The chemical problem at this site was a helical surface where greasy side chains lay among polar and charged ones. A binder had to cover the former without burying the latter unpartnered. The target was a pentatricopeptide repeat-containing protein from rosids, possibly one domain of it, and the starting design was a 74-residue minibinder. All structures and changes in binding described here were predicted, and none was measured.

Target sequence: MRVEFKQVFDKLRGNKRFEMDTWGYNICIHAFGCWGDLGTSLSLFKEMKDSKLDSVCPDLSTYNSLIHVLCLVRKVNDALIVWEELKCSGHEPDAITYRILIQGCCKSYRLDEATKIFSEMENNGYNPDTIVYNSLIDGLFKARKVNEACQMFETMVQFGVRASTWTYNILIDGLFRNARAGAAYTLFCDLKKKGQFVDGVTYINP

Starting binder: MSKEERIEKAKERAKEVFEEIKKGGLSSNALLRIIAEIEDETKGSNPEDFDFFLGALFYYLLLELLKYKERNNR

Predicted structure:
Amino acid sequence: MRVEFKQVFDKLRGNKRFEMDTWGYNICIHAFGCWGDLGTSLSLFKEMKDSKLDSVCPDLSTYNSLIHVLCLVRKVNDALIVWEELKCSGHEPDAITYRILIQGCCKSYRLDEATKIFSEMENNGYNPDTIVYNSLIDGLFKARKVNEACQMFETMVQFGVRASTWTYNILIDGLFRNARAGAAYTLFCDLKKKGQFVDGVTYINP
Amino acid sequence: MSKEERIEKAKERAKEVFEEIKKGGLSSNALLRIIAEIEDETKGSNPEDFDFFLGALFYYLLLELLKYKERNNR
């Protein structure tokens, strides 16, 4: 689909009767960024900021899309700069902003920053959801911070955030990969005994 | 499942997501929320499936821009 998208994009850009609005820019910024063409994404963002059209103005979704694609290419520092630009633009970060930043930091092994952003999310009145906790727990296991990952899961439960099948798969996989196979097996058996559903992702052959 | 079958499944999912986004008024926030949810759902599966989904979703959204149908909903 990348080639087909590019063909349509080039056709749209060559048609002077077409004027992209904020929605169109956001789609293209996100798509090119997801395919690793950050140069086109940044060029389109600059076009939006330079535009004189009322229908073309960076909005919260523009900033969130750019933050997301920067995180995907492991440019977390640049994503944090865009986050500061968002704050200065008169827009307010939302739950999606915090989620994508936390996910990006976790994937890049920037756990201290992920934890700071998690605290800011809570301080601004946004409650972390299952996806946020899954990202932090998985990131902590991959950093070999087993006790911290387990504590994060306990915090998730204490706050009444519902664990998903993916939450339990992250826990079992993380314990197993960190030489805690006995604990992983005990957790699996306890969940099965209590009727908690855990799918067949239990790792016999990692 | 063949590569062609995985591609078709990803396209069907992308079309379902696209129709949901249209129903909600083509909000970019809804797009980001749904992308994040599907990315999380696909962590344990073939990473190519997420790429196929995204490619199809972006393509459907760009085709909608060509039709001019949803400009007045913003």

## Mutant 1: binder positions 33 and 40

Arg33Ala + Asp40Gly scored about level with the starting design. Arg33 had only grazed the target's Ile96 and Arg99, whereas the small alanine rested against Ile96. Glycine gave up Asp40's contact with target Ile131 and just reached target Gln103. The binder's Glu39 also gained a hydrogen bond to target His68 and a contact with target Leu72. Gains and losses may have cancelled, and neither substitution was kept.

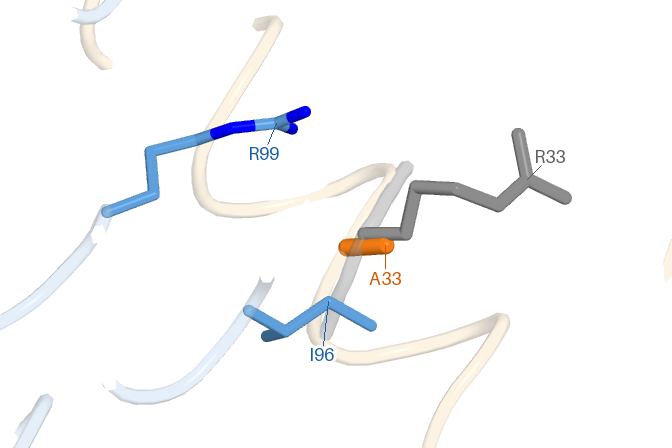
Arg33Ala near target Ile96 and Arg99, with the old side chain in gray, the new one in orange and target residues in blue. Here and below, any dashes link polar atoms that lie close in one sampled model; the text goes by what most predictions agree on, which may be fewer bonds.

## Mutant 2: binder positions 29 and 56

Asn29Phe + Ala56Met scored below the starting design. Asn29, in the binder's second helix, had hydrogen-bonded to the target's Ser61 and Asp94 and leaned on Ile96. Ala56, in the third helix, had just brushed target Met1. The mutant could not be docked reliably. Phenylalanine could not have made asparagine's side-chain hydrogen bonds, and both replacements added bulk, so either may have been responsible.

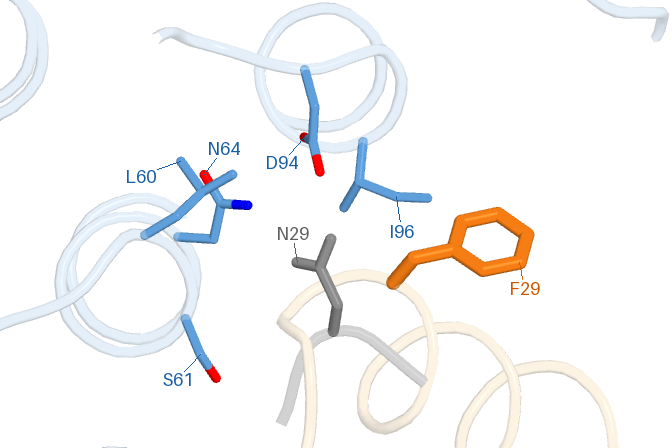
Asn29Phe beside target Ser61, Asn64, Asp94 and Ile96.

## Mutant 3: binder position 32

On its own, Leu32Arg scored below the starting design. Leu32 had nestled among the target's His30, Asn64, Ser65, His68 and Ile96, and with arginine the model found no dependable arrangement. Although several of those neighbours were polar, the spot probably could not accommodate a long, charged side chain that is costly to strip of water.

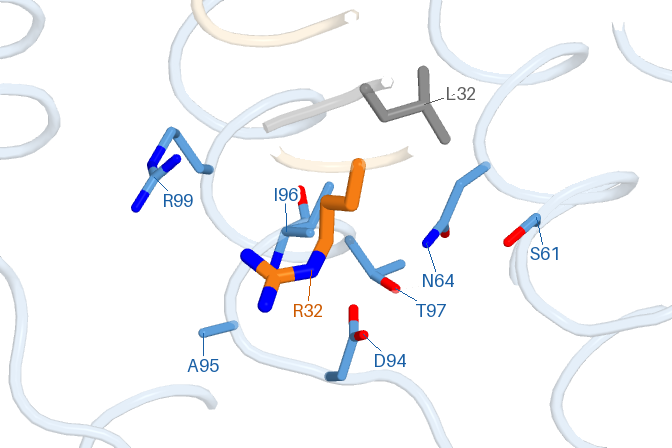
Leu32Arg laid onto the earlier design's pose, near target Asn64, Asp94, Ile96 and Arg99.

## Mutant 4: binder positions 29 and 66

The pair Asn29Ser + Leu66Asp also scored below the starting design, with no trustworthy complex to inspect. Serine shortened the side chain that had reached the target's Ser61 and Asp94. Aspartate put a charge where Leu66 had lain against target Val8 and Leu12. A carboxylate facing two hydrocarbon side chains seemed the likelier problem, though the pair did not separate the effects.

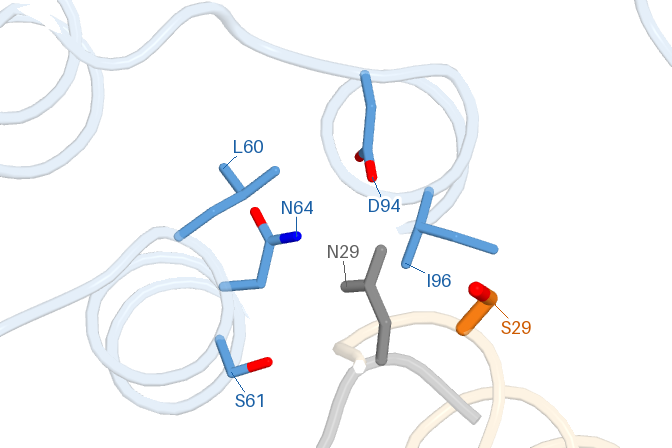
Asn29Ser with target Ser61, Asn64, Asp94 and Ile96.

## Mutant 5: binder positions 68 and 71

Tyr68Phe + Arg71Ala scored much the same as the starting design. Neither position, late in the third helix, held a consistent target contact before or after, which probably explained why removing a hydroxyl and a charge mattered little. Small shifts elsewhere included the binder's Leu65 meeting target Phe18 and its Asn29 leaving target Ile96. The starting design stayed in place.

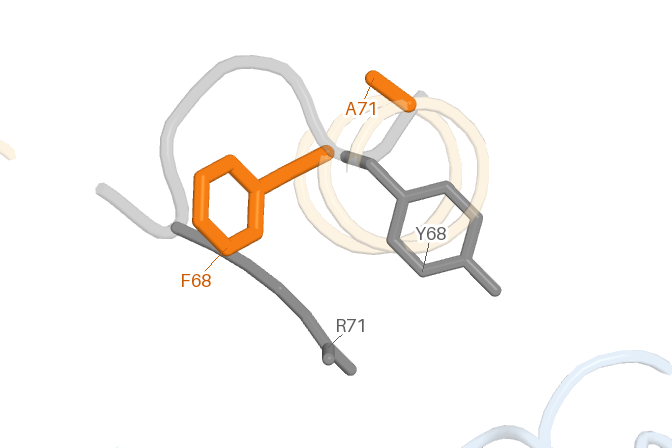
Tyr68Phe + Arg71Ala, with the old binder laid onto the new pose and no target residue close enough to draw.

## Mutant 6: binder positions 58 and 66

With Phe58Met + Leu66Phe, the binder scored below the starting design, and its placement became uncertain. Phe58 had filled a largely nonpolar patch formed by the target's Phe5, His30, Ala31 and Cys34, while Leu66 had covered Val8 and Leu12. Both replacements were still hydrophobic, which suggested that shape mattered. Flexible methionine may have filled the patch less well, or the new ring at 66 may have crowded its neighbours.

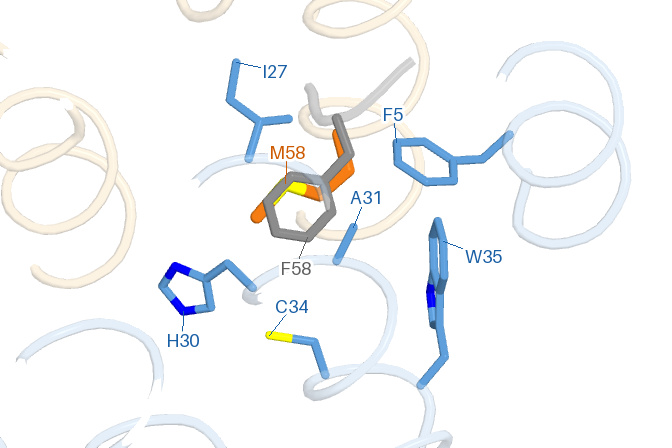
Phe58Met among target Phe5, Ile27, His30, Ala31, Cys34 and Trp35.

## Mutant 7: binder positions 39 and 58

Glu39Val + Phe58Met scored below the starting design and likewise gave no credible complex. Valine removed the charge behind Glu39's salt bridge to target Lys107, and methionine again took the ring away from the target's Phe5 and Cys34. Two setbacks sharing Phe58Met pointed toward a preference for phenylalanine, although a second substitution could have contributed each time.

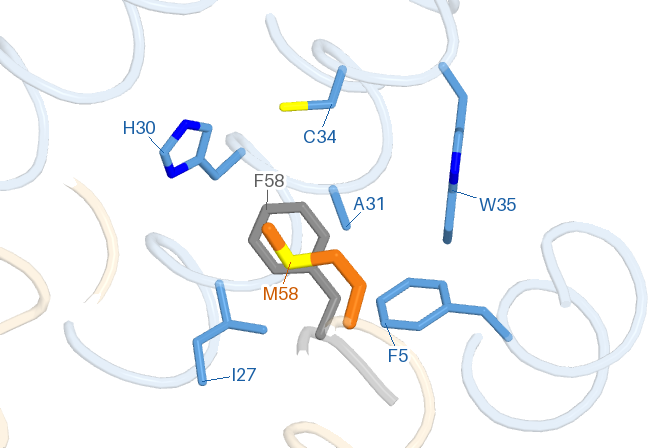
Phe58Met facing target Phe5, His30, Ala31 and Cys34.

## Mutant 8: binder position 32

The single substitution Leu32Phe scored far above the starting design. The ring kept leucine's contacts with the target's His30, Asn64, His68 and Ile96, let go of Ser65 and reached Ile100. A broader, flat, uncharged side chain probably filled this space between histidines and isoleucines more fully.

The rest of the interface adjusted too. The binder's Ile35 met target His68, and its Tyr59 and Tyr60 met target Phe5 and Met1, respectively. The binder lost its Leu26 contact with Trp23, its Glu37 contact with Ile131 and its Asn29 hydrogen bond to Asp94. This mutant became the best design so far.

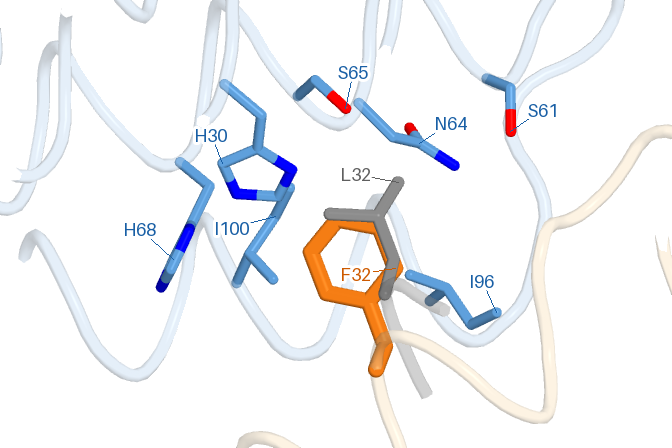
Leu32Phe surrounded by target His30, Asn64, His68, Ile96 and Ile100.

## Mutant 9: binder position 27

Ser27Thr scored on a par with the best design so far. The loop serine had no lasting target contact, and threonine only skimmed the target's Trp23 and Ser61. Farther away, the binder's Leu62 picked up target Leu12. The extra methyl group apparently buried too little to matter, and serine stayed.

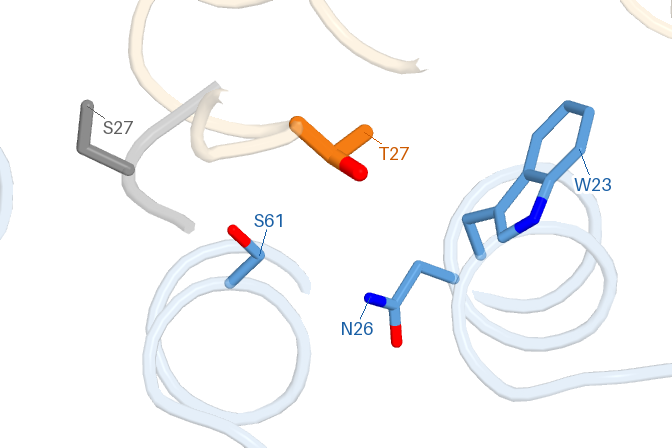
Ser27Thr near target Trp23, Asn26 and Ser61, with the old binder laid onto the new pose.

## Mutant 10: binder positions 28 and 35

Ser28His + Ile35Asn scored far below the best design so far. Ser28 had hydrogen-bonded to target Ser61, while histidine lay against that residue and bonded through the backbone. Ile35 had rested on target His68, whereas asparagine hydrogen-bonded to target His30. The salt bridge from the binder's Glu39 to target Lys107 disappeared, although binder residues 31, 58 and 59 gained contacts. Trading nonpolar packing for a polar group near Phe32 may have been costly, but the contacts did not clearly explain so large a drop.

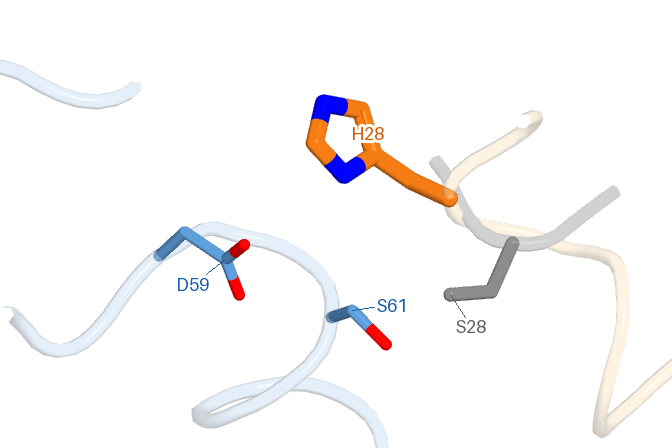
Ser28His next to target Asp59 and Ser61.

## Mutant 11: binder positions 32 and 39

Phe32Tyr + Glu39Asp scored far below the best design so far, and the model could not settle on a placement. Tyrosine added a hydroxyl to the ring enclosed by the target's His30, Asn64, His68, Ile96 and Ile100, where it may have lacked room or a partner. Aspartate kept the charge that had paired with target Lys107 but shortened its reach. Either seemingly conservative change could have done the damage.

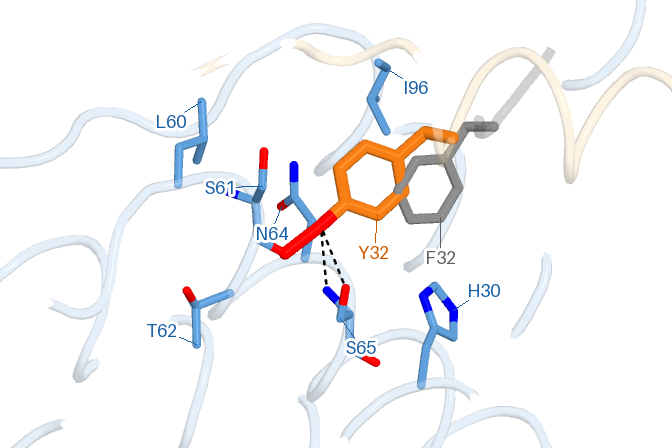
Phe32Tyr with target His30, Ser61, Asn64, Ser65 and Ile96.

## Mutant 12: binder positions 40 and 59

The combination Asp40Glu + Tyr59Val scored below the best design so far. Glutamate lost Asp40's marginal contact with target Trp166. Valine touched the same target residues as Tyr59, namely Met1, Glu4 and Phe5, but presumably covered less of them. The binder's Phe52 and Ala56 gained contact with Met1 as its Tyr60 lost it, and Ser28's hydrogen bond to target Ser61 vanished. The smaller side chain at 59 was a plausible but unconfirmed cause.

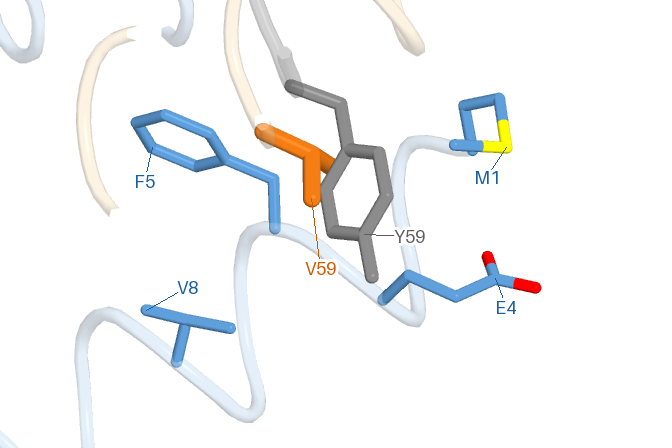
Tyr59Val against target Met1, Glu4, Phe5 and Val8.

## Mutant 13: binder positions 18 and 40

Phe18Met + Asp40Met scored roughly even with the best design so far. The binder's position 18, in the first helix, made no regular target contact with either side chain. Met40 settled against target Trp166, which aspartate had hardly reached. Methionine generally suits an aromatic face, but this contact brought no net benefit, and the pair was dropped.

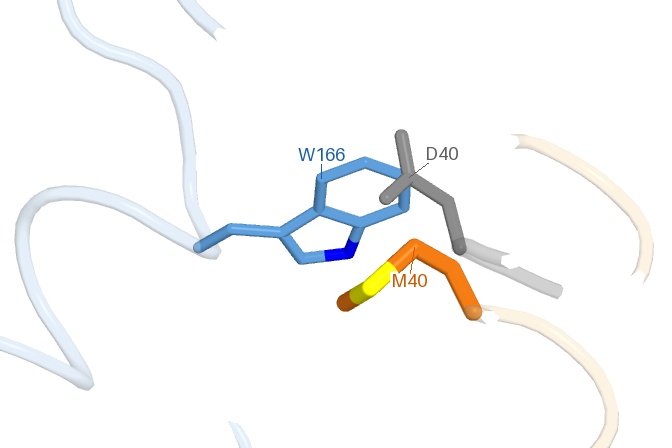
Asp40Met beside target Trp166.

## Mutant 14: binder positions 21 and 43

Ile21Leu + Lys43Arg scored above the best design so far. The partners stayed the same: position 21 in the first helix lay on target Trp23, and position 43 in a loop lay on target Trp166. Leucine generally suits a helix better than isoleucine, and arginine's flat, charged end can stack on a tryptophan. Either might have helped, though the unchanged contacts left the cause open. Both were carried forward alongside Phe32.

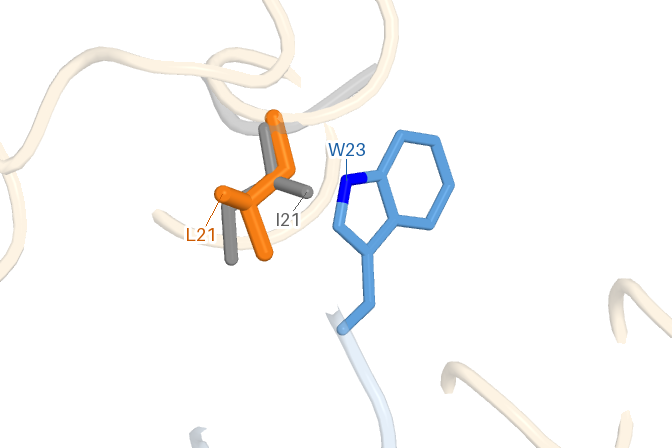
Ile21Leu against target Trp23.

## Mutant 15: binder positions 32 and 66

Phe32Ile + Leu66Ile scored below the best design so far. Ile32 still touched the target's His30, Asn64 and Ile96 and added Ser65, but lost His68, Ile100 and a backbone hydrogen bond to Arg99. Ile66 kept leucine's contact with target Leu12. The binder shifted, with its Leu26 meeting target Trp23 as its Phe18 and Leu21 left it. The losses at 32 fitted a need for the ring's reach, although the change at 66 could have contributed.

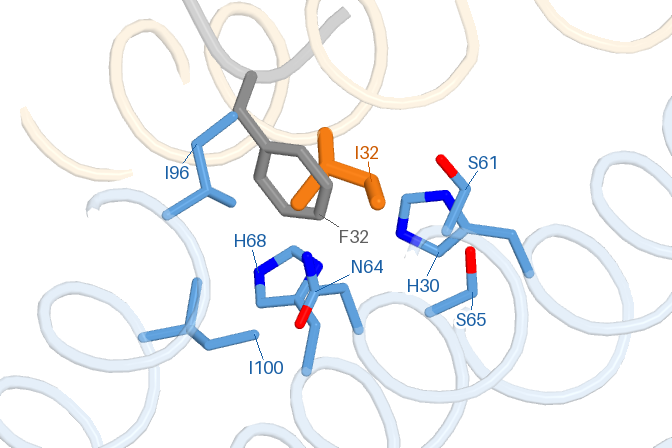
Phe32Ile among target His30, Asn64, Ser65, His68, Ile96 and Ile100.

## Mutant 16: binder positions 29 and 55

Asn29Ser + Gly55Asp scored above the best design so far. By this stage Asn29 only brushed target Ile96, and serine made no persistent contact. Gly55 had scarcely reached the target's Met1 and Trp35, whereas aspartate lay against target Arg2, formed a salt bridge with it and hydrogen-bonded to Trp35. The binder's Ile7 gained target Met1, while its Leu21 and Ile35 left target Trp23 and His68, respectively.

A carboxylate with two complementary partners was the likeliest source of the gain, though it was never tested alone. Serine had also appeared in mutant 4, but with Leu66Asp and while Asn29 still held its hydrogen bonds. Both new substitutions were kept.

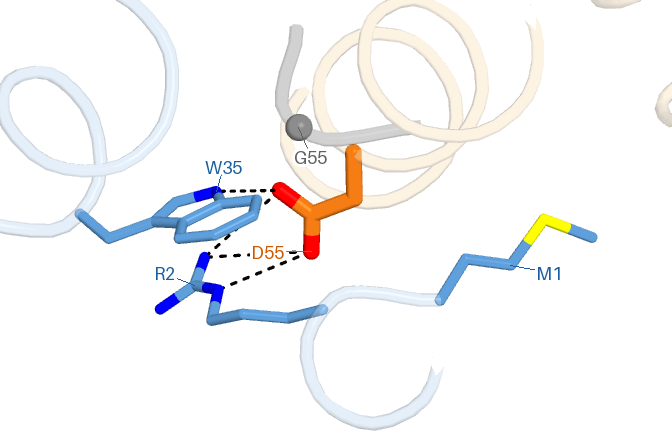
Gly55Asp near target Met1, Arg2 and Trp35.

## The resulting design

Mutant 16 was the best overall, carrying Ile21Leu + Asn29Ser + Leu32Phe + Lys43Arg + Gly55Asp. It scored far above the start in predicted binding, with a confidently modelled interface.

Final binder: MSKEERIEKAKERAKEVFEELKKGGLSSSALFRIIAEIEDETRGSNPEDFDFFLDALFYYLLLELLKYKERNNR

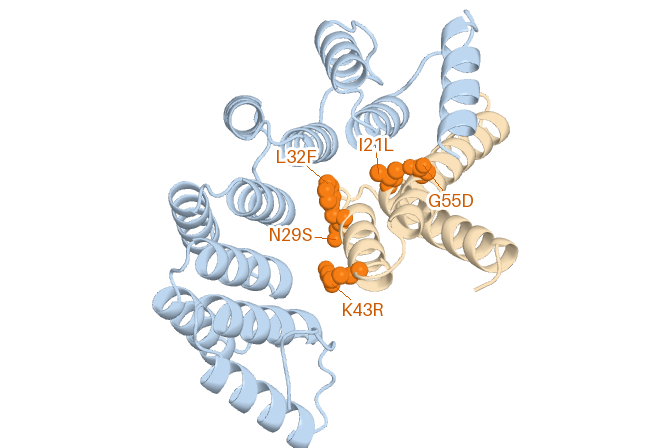
The whole final complex, with the target in pale blue, the binder in pale orange and side chains that differ from the start as orange spheres.

## What this target wanted

The predictions most clearly favored phenylalanine at binder position 32, among the target's His30, Asn64, His68, Ile96 and Ile100. They also favored keeping the third helix's hydrophobic face, with Phe58 and Tyr59 around target Phe5 and leucines 61, 62, 65 and 66 along target Ile27, Val8, Trp23 and Leu12. Of these, only 58, 59 and 66 were varied, always in pairs.

Around that core, the favored design placed an acid at 55 toward target Arg2 and Trp35, arginine at 43 on target Trp166, and small serines at 27 and 28 bonding to target Asp94 and Ser61.

The predictions argued against arginine at 32. Less certainly, because the substitutions came in pairs, they disfavored tyrosine or isoleucine there, losing the rings at 58 or 59, bulk at 28 or 29, asparagine at 35, and replacing Glu39 or Leu66, particularly putting a charge at 66.